Shaping a minibinder against an ArsR-type protein

A phenylalanine on a helix near the target's N-terminus stands out in this site, touched by every helix of the starting design. The target is a bacterial HTH arsR-type domain-containing protein, and the design is a three-helix minibinder of 93 residues.

Target sequence: MTSPAVEALAETFRILGDPTRVRIIDVLASGELCVCDIAELVGMSESAVSHQLRLLRGMRLVRPRRSGRQVYYTLDDQHIIALFRQGLRHVLEERAGTRR

Starting binder: GPETGARALMALVAVTAHQFARAVRSLPPEDARELIRAGSKGWAESRENMRKIFVEWVEEHGLSPEYVEELDELLRAVDEMLRSLLEEVDESS

The two are predicted to dock like this:
Amino acid sequence: MTSPAVEALAETFRILGDPTRVRIIDVLASGELCVCDIAELVGMSESAVSHQLRLLRGMRLVRPRRSGRQVYYTLDDQHIIALFRQGLRHVLEERAGTRR
Amino acid sequence: GPETGARALMALVAVTAHQFARAVRSLPPEDARELIRAGSKGWAESRENMRKIFVEWVEEHGLSPEYVEELDELLRAVDEMLRSLLEEVDESS
């Protein structure tokens, strides 16, 4: 059986239809926000929002900016644009050993 | 803006699928098959609802219907990726 991290990744496919991540991306599309503002807007706890942002940051879809004691998040425009310039289908098909 | 949001939603799908494929390729064949089965089930269960949410997003923000066409191409690419992964694992065992 696979590791817990791999099983969590398989579960992520199941929850892509979950509005939680869509709502977080929606509010960040309007501008840069701190965790507390995101939590208020989407109706989640700050810890739940922080967990989702960590996942999105690992995918490089969001980037943090520290300002004093606050951490602000925004969509990672450069990386998102780069993915589109490469073609999203090409990103899916890029894998070790398939290009020789 | 809302265009960047639409692109971020599509990128979420693409990056998730890419990381899934990497995980599959890191496993022995029997474990890889189990992971593909679980992931394919999760994809089948969520795919149409995610599309519905995205279409509503496009309409709500007055975005071009070309964004829905791009999403549909991406959804088909994920379908094909999952099929190809299973073939790849079967050929390697």

That phenylalanine is target F13. Each mutant below carries one mutation made on the template, meaning the best design so far, and is compared with it. All structures and binding effects here are computed, and none is measured.

Q: Does A8->V, in the binder's first helix, hurt binding?

A: Yes, predicted binding suffers greatly. Binder A8 rests against target I25, whereas the valine mutant cannot be placed on the target with confidence. A likely reading is that the space fits a methyl group and has no room for a branched side chain.

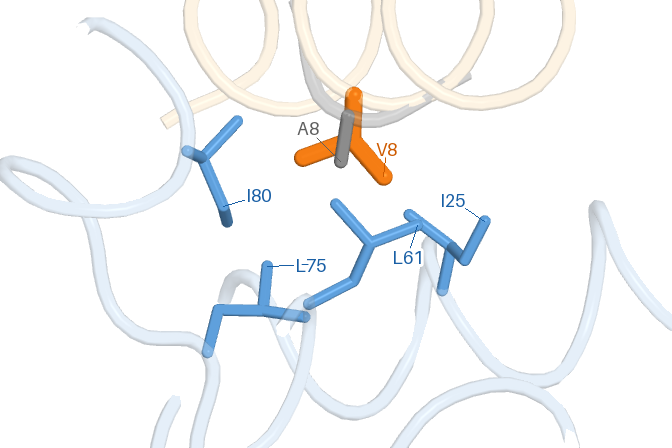
Binder A8->V, with the old side chain in gray, the new one in orange, and target I25, L61, L75 and I80 in blue. Dashes in these pictures mark polar contacts in a single prediction; a bond that most other predictions lack is treated as absent in the text.

Q: For the G42->E mutant, in the binder's second helix, which way does binding move, if at all?

A: Downward: predicted binding deteriorates. Binder G42 only grazes target F13 and R14, and the mutant yields no reliable bound arrangement. Glutamate might seem a natural partner for that arginine, but the helices probably pass too close here to admit it.

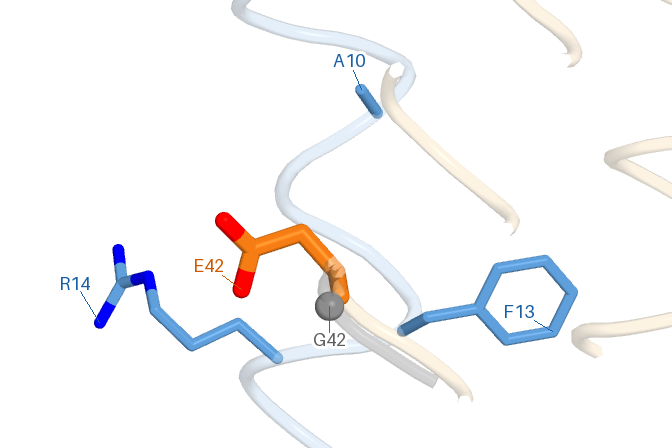
Binder G42->E with target A10, F13 and R14.

Q: Weaker or stronger: the binder with M10->I in its first helix?

A: Neither, as modelled. Methionine and isoleucine both lie against target F84, which suggests that either hydrophobic shape can cover this part of the ring. The template keeps M10.

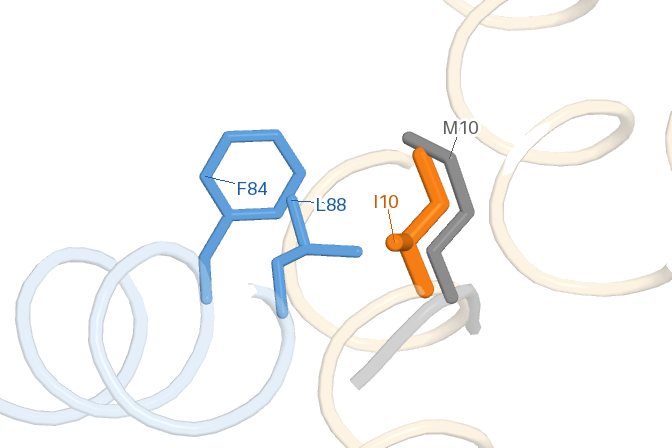
Binder M10->I with target F84 and L88.

Q: Will the target be bound less tightly after A8->F in the binder's first helix?

A: Yes, far less tightly, by prediction. Alanine's contact with target I25 gives way to a complex too uncertain to interpret. Valine and phenylalanine differ in shape but both exceed alanine in size, so crowding is the simplest inference.

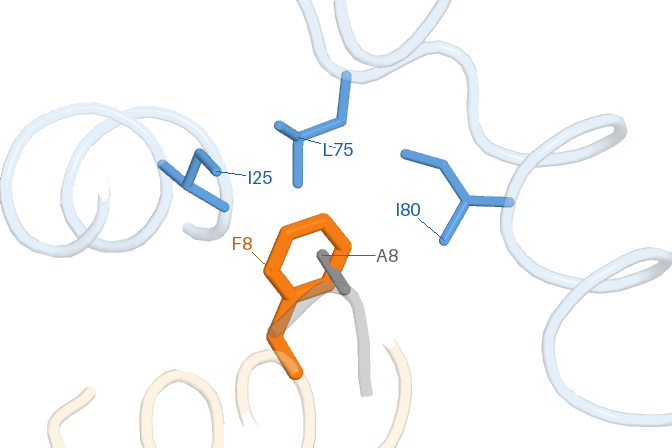
Binder A8->F with target I25, L75 and I80.

Q: Does T4->I, near the start of the binder's first helix, leave binding intact?

A: Yes, and it improves predicted binding. Threonine touches target L75; isoleucine keeps that contact and also reaches target D77, I80 and I81. Trading a hydroxyl for more hydrocarbon appears to suit this mostly nonpolar patch. The mutant becomes the template.

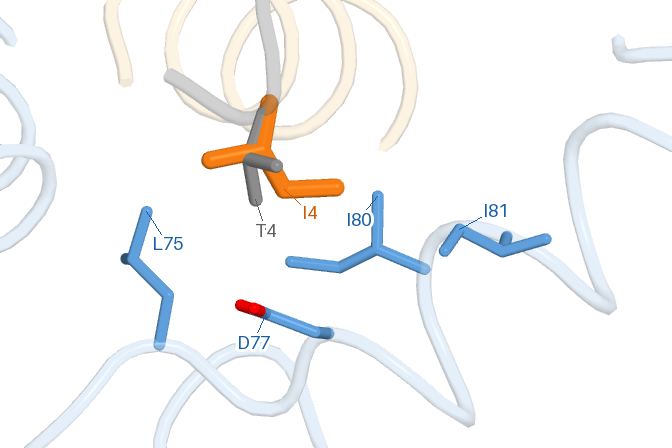
Binder T4->I with target L75, D77, I80 and I81.

Q: Does S84->N, in the binder's third helix, hurt binding?

A: No, computed binding is essentially unchanged. Neither serine nor asparagine makes lasting contact with the target, so this swap of small polar residues presumably has little to act on. The template keeps its serine.

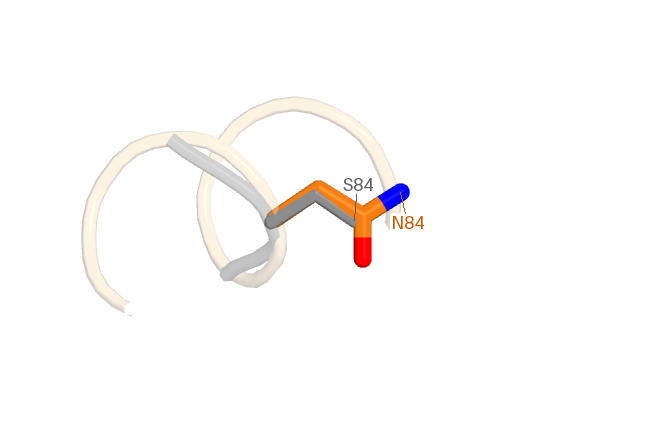
Binder S84->N, with no target residue near enough to be drawn.

Q: In which direction, if any, does A14->L in the binder's first helix shift binding?

A: Upward: predicted binding improves. Alanine meets target L88, while leucine spans target L88, V91 and L92, apparently filling hydrophobic space that a methyl group leaves open. Elsewhere, binder E45 regains the salt bridge to target R14 seen in the starting design. The template now carries I4 and L14.

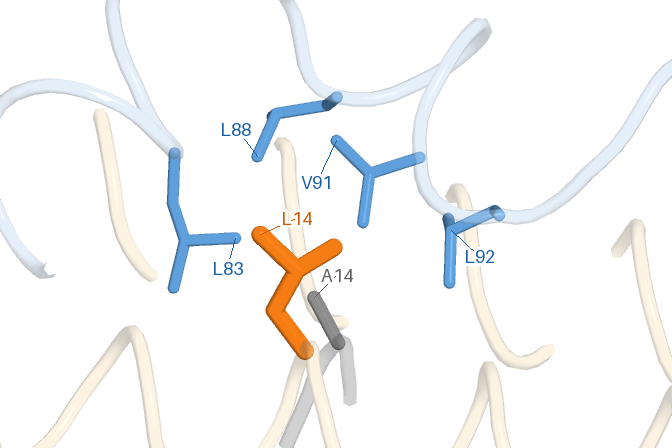
Binder A14->L with target L83, L88, V91 and L92.

Q: Is the binder weaker or stronger with E34->Y in its second helix?

A: Neither, according to the prediction. Glutamate touches and hydrogen-bonds to target T2, but sits near the like charge of target E7. Tyrosine lies along target T2, V6 and E7 and hydrogen-bonds to E7 instead. Removing the repulsion looks helpful, and the contacts do not explain why it brings no clear gain. E34 stays.

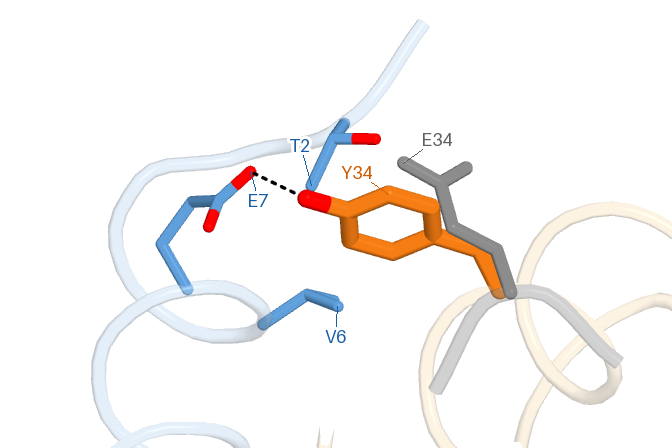
Binder E34->Y with target T2, V6 and E7.

Q: Will the target be held less tightly after A11->V in the binder's first helix?

A: Yes, much less tightly in the model. Alanine touches target F84, and valine adds target L61 and L83. Other contacts shift too: binder I4 and A8 lose target L75, and binder L14 loses target L92. Meanwhile binder A8 meets target I80, binder L14 meets target G87, and binder R25 forms a salt bridge with target E94. Valine seems to wedge the helix out of position, so new contacts need not mean a better fit.

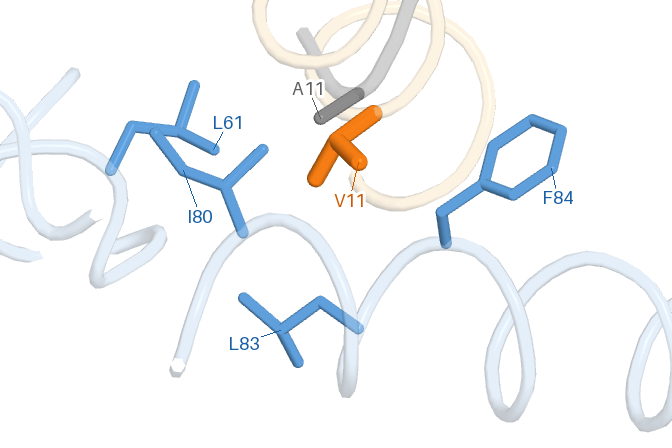
Binder A11->V with target L61, I80, L83 and F84.

Q: Does L9->W, in the binder's first helix, leave binding intact?

A: No, it impairs predicted binding. Leucine sits against target V22 and I25, while tryptophan retains only V22. The broad, rigid ring probably cannot settle against both of these branched side chains.

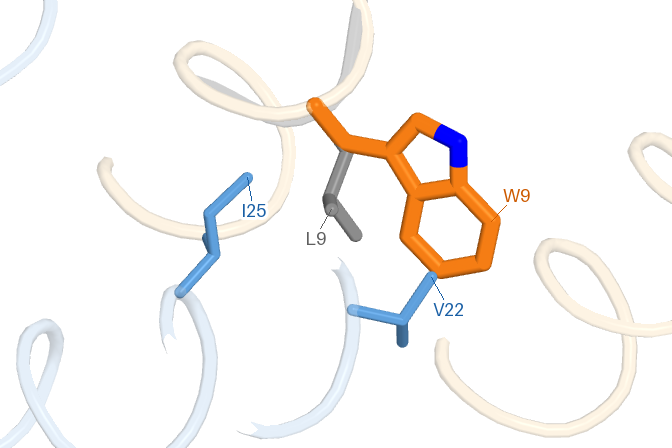
Binder L9->W with target V22 and I25.

Q: Does T16->I, in the binder's first helix, hurt binding?

A: Yes, it is predicted to hurt. Threonine contacts target T12, F13 and L16; isoleucine keeps F13 and L16 but exchanges T12 for M59. The same substitution helps at binder position 4, but this spot may prefer threonine's smaller size or its polarity.

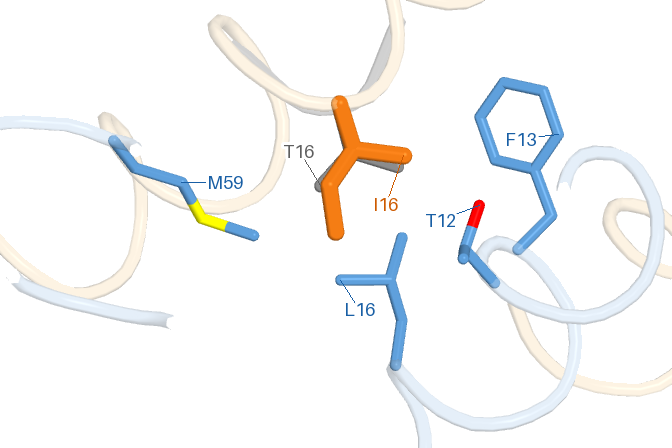
Binder T16->I with target T12, F13, L16 and M59.

Q: For the E45->R mutant, in the binder's second helix, what is the direction of any change?

A: Downward: modelled binding weakens. Glutamate forms a salt bridge with target R14, which the new arginine merely brushes. Binder S46 gains a hydrogen bond to the backbone of R14, but that apparently cannot make up for replacing an attractive charge pair with a repulsive one.

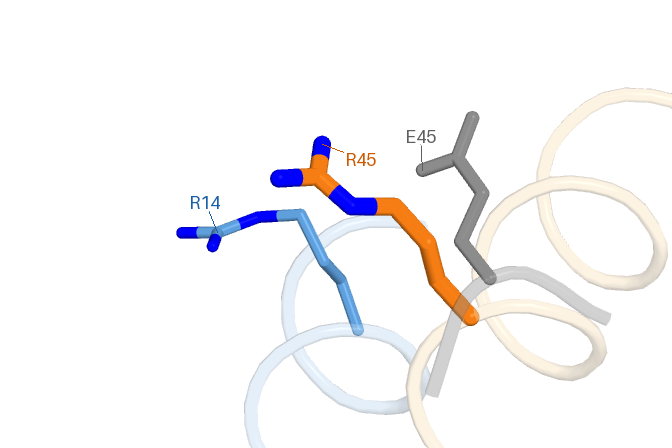
Binder E45->R with target R14.

Q: Weaker or stronger: the binder with R7->A in its first helix?

A: Weaker, by prediction. Arginine makes only glancing contact with target I80 and F84. Alanine settles against F84, while binder L74 loses its contact with target L88. These changes do not clearly explain the decline, and the template keeps R7.

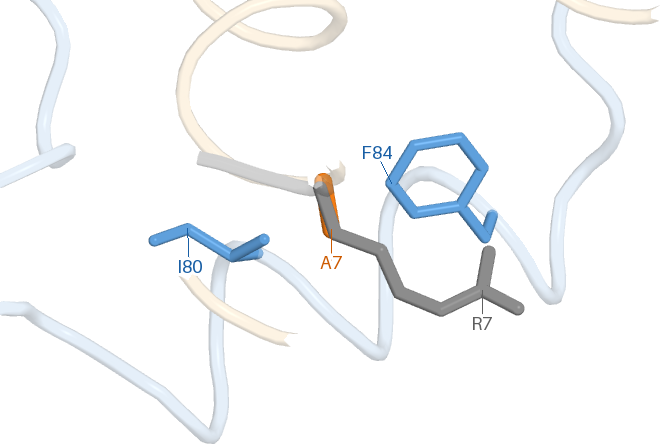
Binder R7->A with target I80 and F84.

Q: Will the target be bound less tightly after G1->S, in the loop at the binder's N-terminus?

A: No, it is expected to be bound about as tightly. Both residues make a backbone-to-backbone hydrogen bond with target A29, an interaction that needs no side chain. Binder M50 loses contact with target L16 at no evident cost. G1 stays.

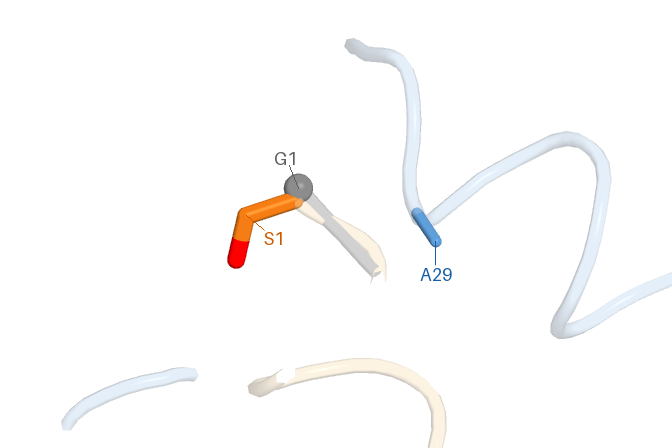
Binder G1->S with target A29.

Q: Does L9->I, in the binder's first helix, leave binding intact?

A: Yes, and predicted binding improves greatly. Isoleucine touches target V22 and I25 just as leucine does, so the contacts alone do not explain the gain. Its branch lies closer to the backbone and may fit this surface more snugly than either leucine or tryptophan does. I9 joins I4 and L14 in the template.

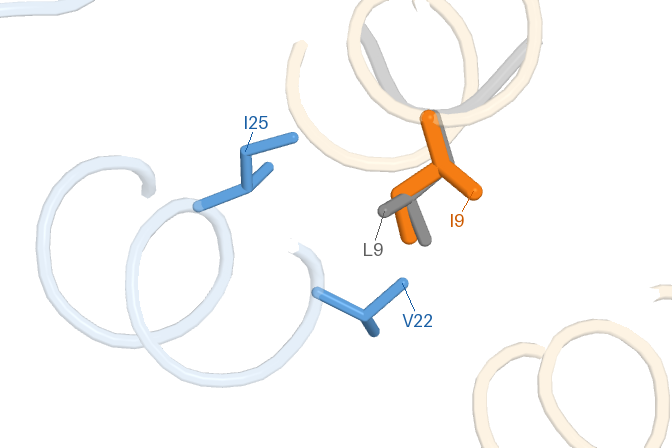
Binder L9->I with target V22 and I25.

Q: Does L14->A, in the binder's first helix, hurt binding?

A: Yes, computed binding falls sharply. In this template leucine covers target F84, L88, V91 and L92, whereas alanine scarcely reaches target G87 and V91. Binder A11 also loses target F84 and binder H18 no longer rests against target V91, although binder W57 picks up target V22. This reversal supports the idea that leucine's bulk anchors the helix here.

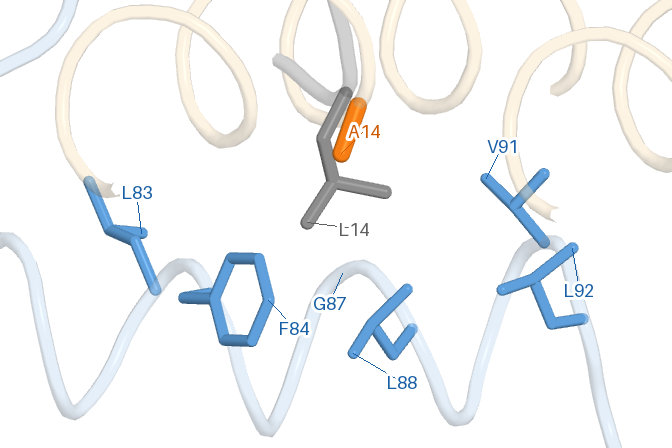
Binder L14->A with target L83, F84, G87, L88, V91 and L92.

Q: Which way, if either, does binding go with A17->W in the binder's first helix?

A: Steeply downward, in the prediction. Both alanine and tryptophan contact target F13, but in the mutant binder L14 loses target F84. The large ring finds no new partner and may push the helix away from the target.

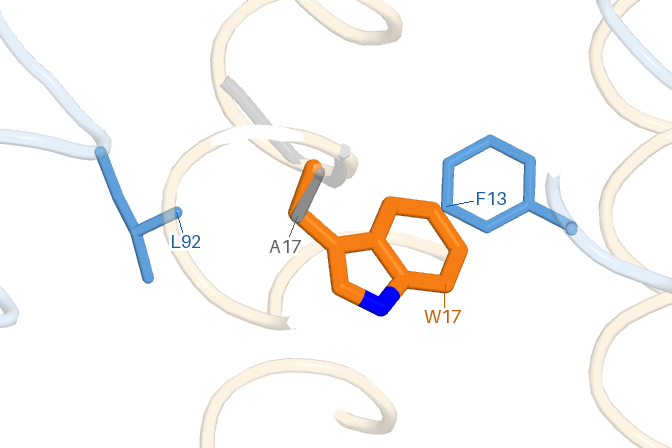
Binder A17->W with target F13 and L92.

The best design overall carries T4->I, L9->I and A14->L, all in the first helix, and is predicted to bind far better than the starting design.

Final binder: GPEIGARAIMALVLVTAHQFARAVRSLPPEDARELIRAGSKGWAESRENMRKIFVEWVEEHGLSPEYVEELDELLRAVDEMLRSLLEEVDESS

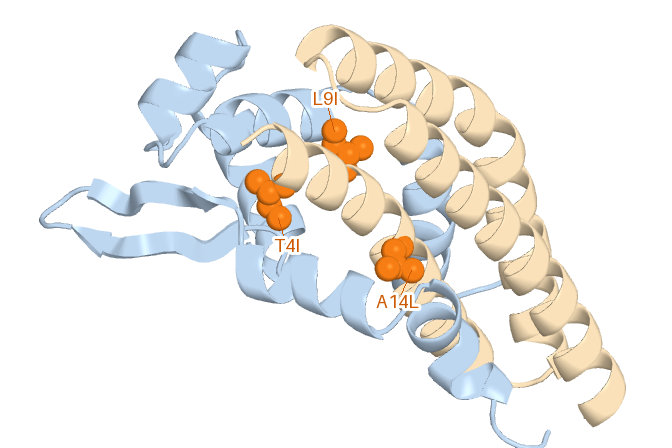
The whole final complex, with the target in pale blue, the binder in pale orange and the side chains that differ from the start as orange spheres.

Against this target, the predictions favor a first helix with medium-sized aliphatic side chains at selected positions. They favor isoleucine at binder position 4 against target L75, I80 and I81, isoleucine at position 9 against target V22 and I25, and leucine at position 14 against target F84, L88, V91 and L92. Around target F13, the confidently modelled final interface places binder T16, A17, F20, W43 and V78, though the last three are not tested by mutation.

The predictions also favor keeping the binder small where it seems to approach the target closely: alanine at 8, 11 and 17, threonine at 16 and glycine at 42. Binder R7 is preferred to alanine, and E45 to arginine near target R14, although that salt bridge comes and goes between models and is absent from the final one. The swaps tried at binder positions 1, 10, 34 and 84 make little computed difference. What the predictions disfavor is added bulk at the tight positions, a large aromatic ring at 8, 9 or 17, a positive charge at 45, and trimming the leucine at 14 back to alanine.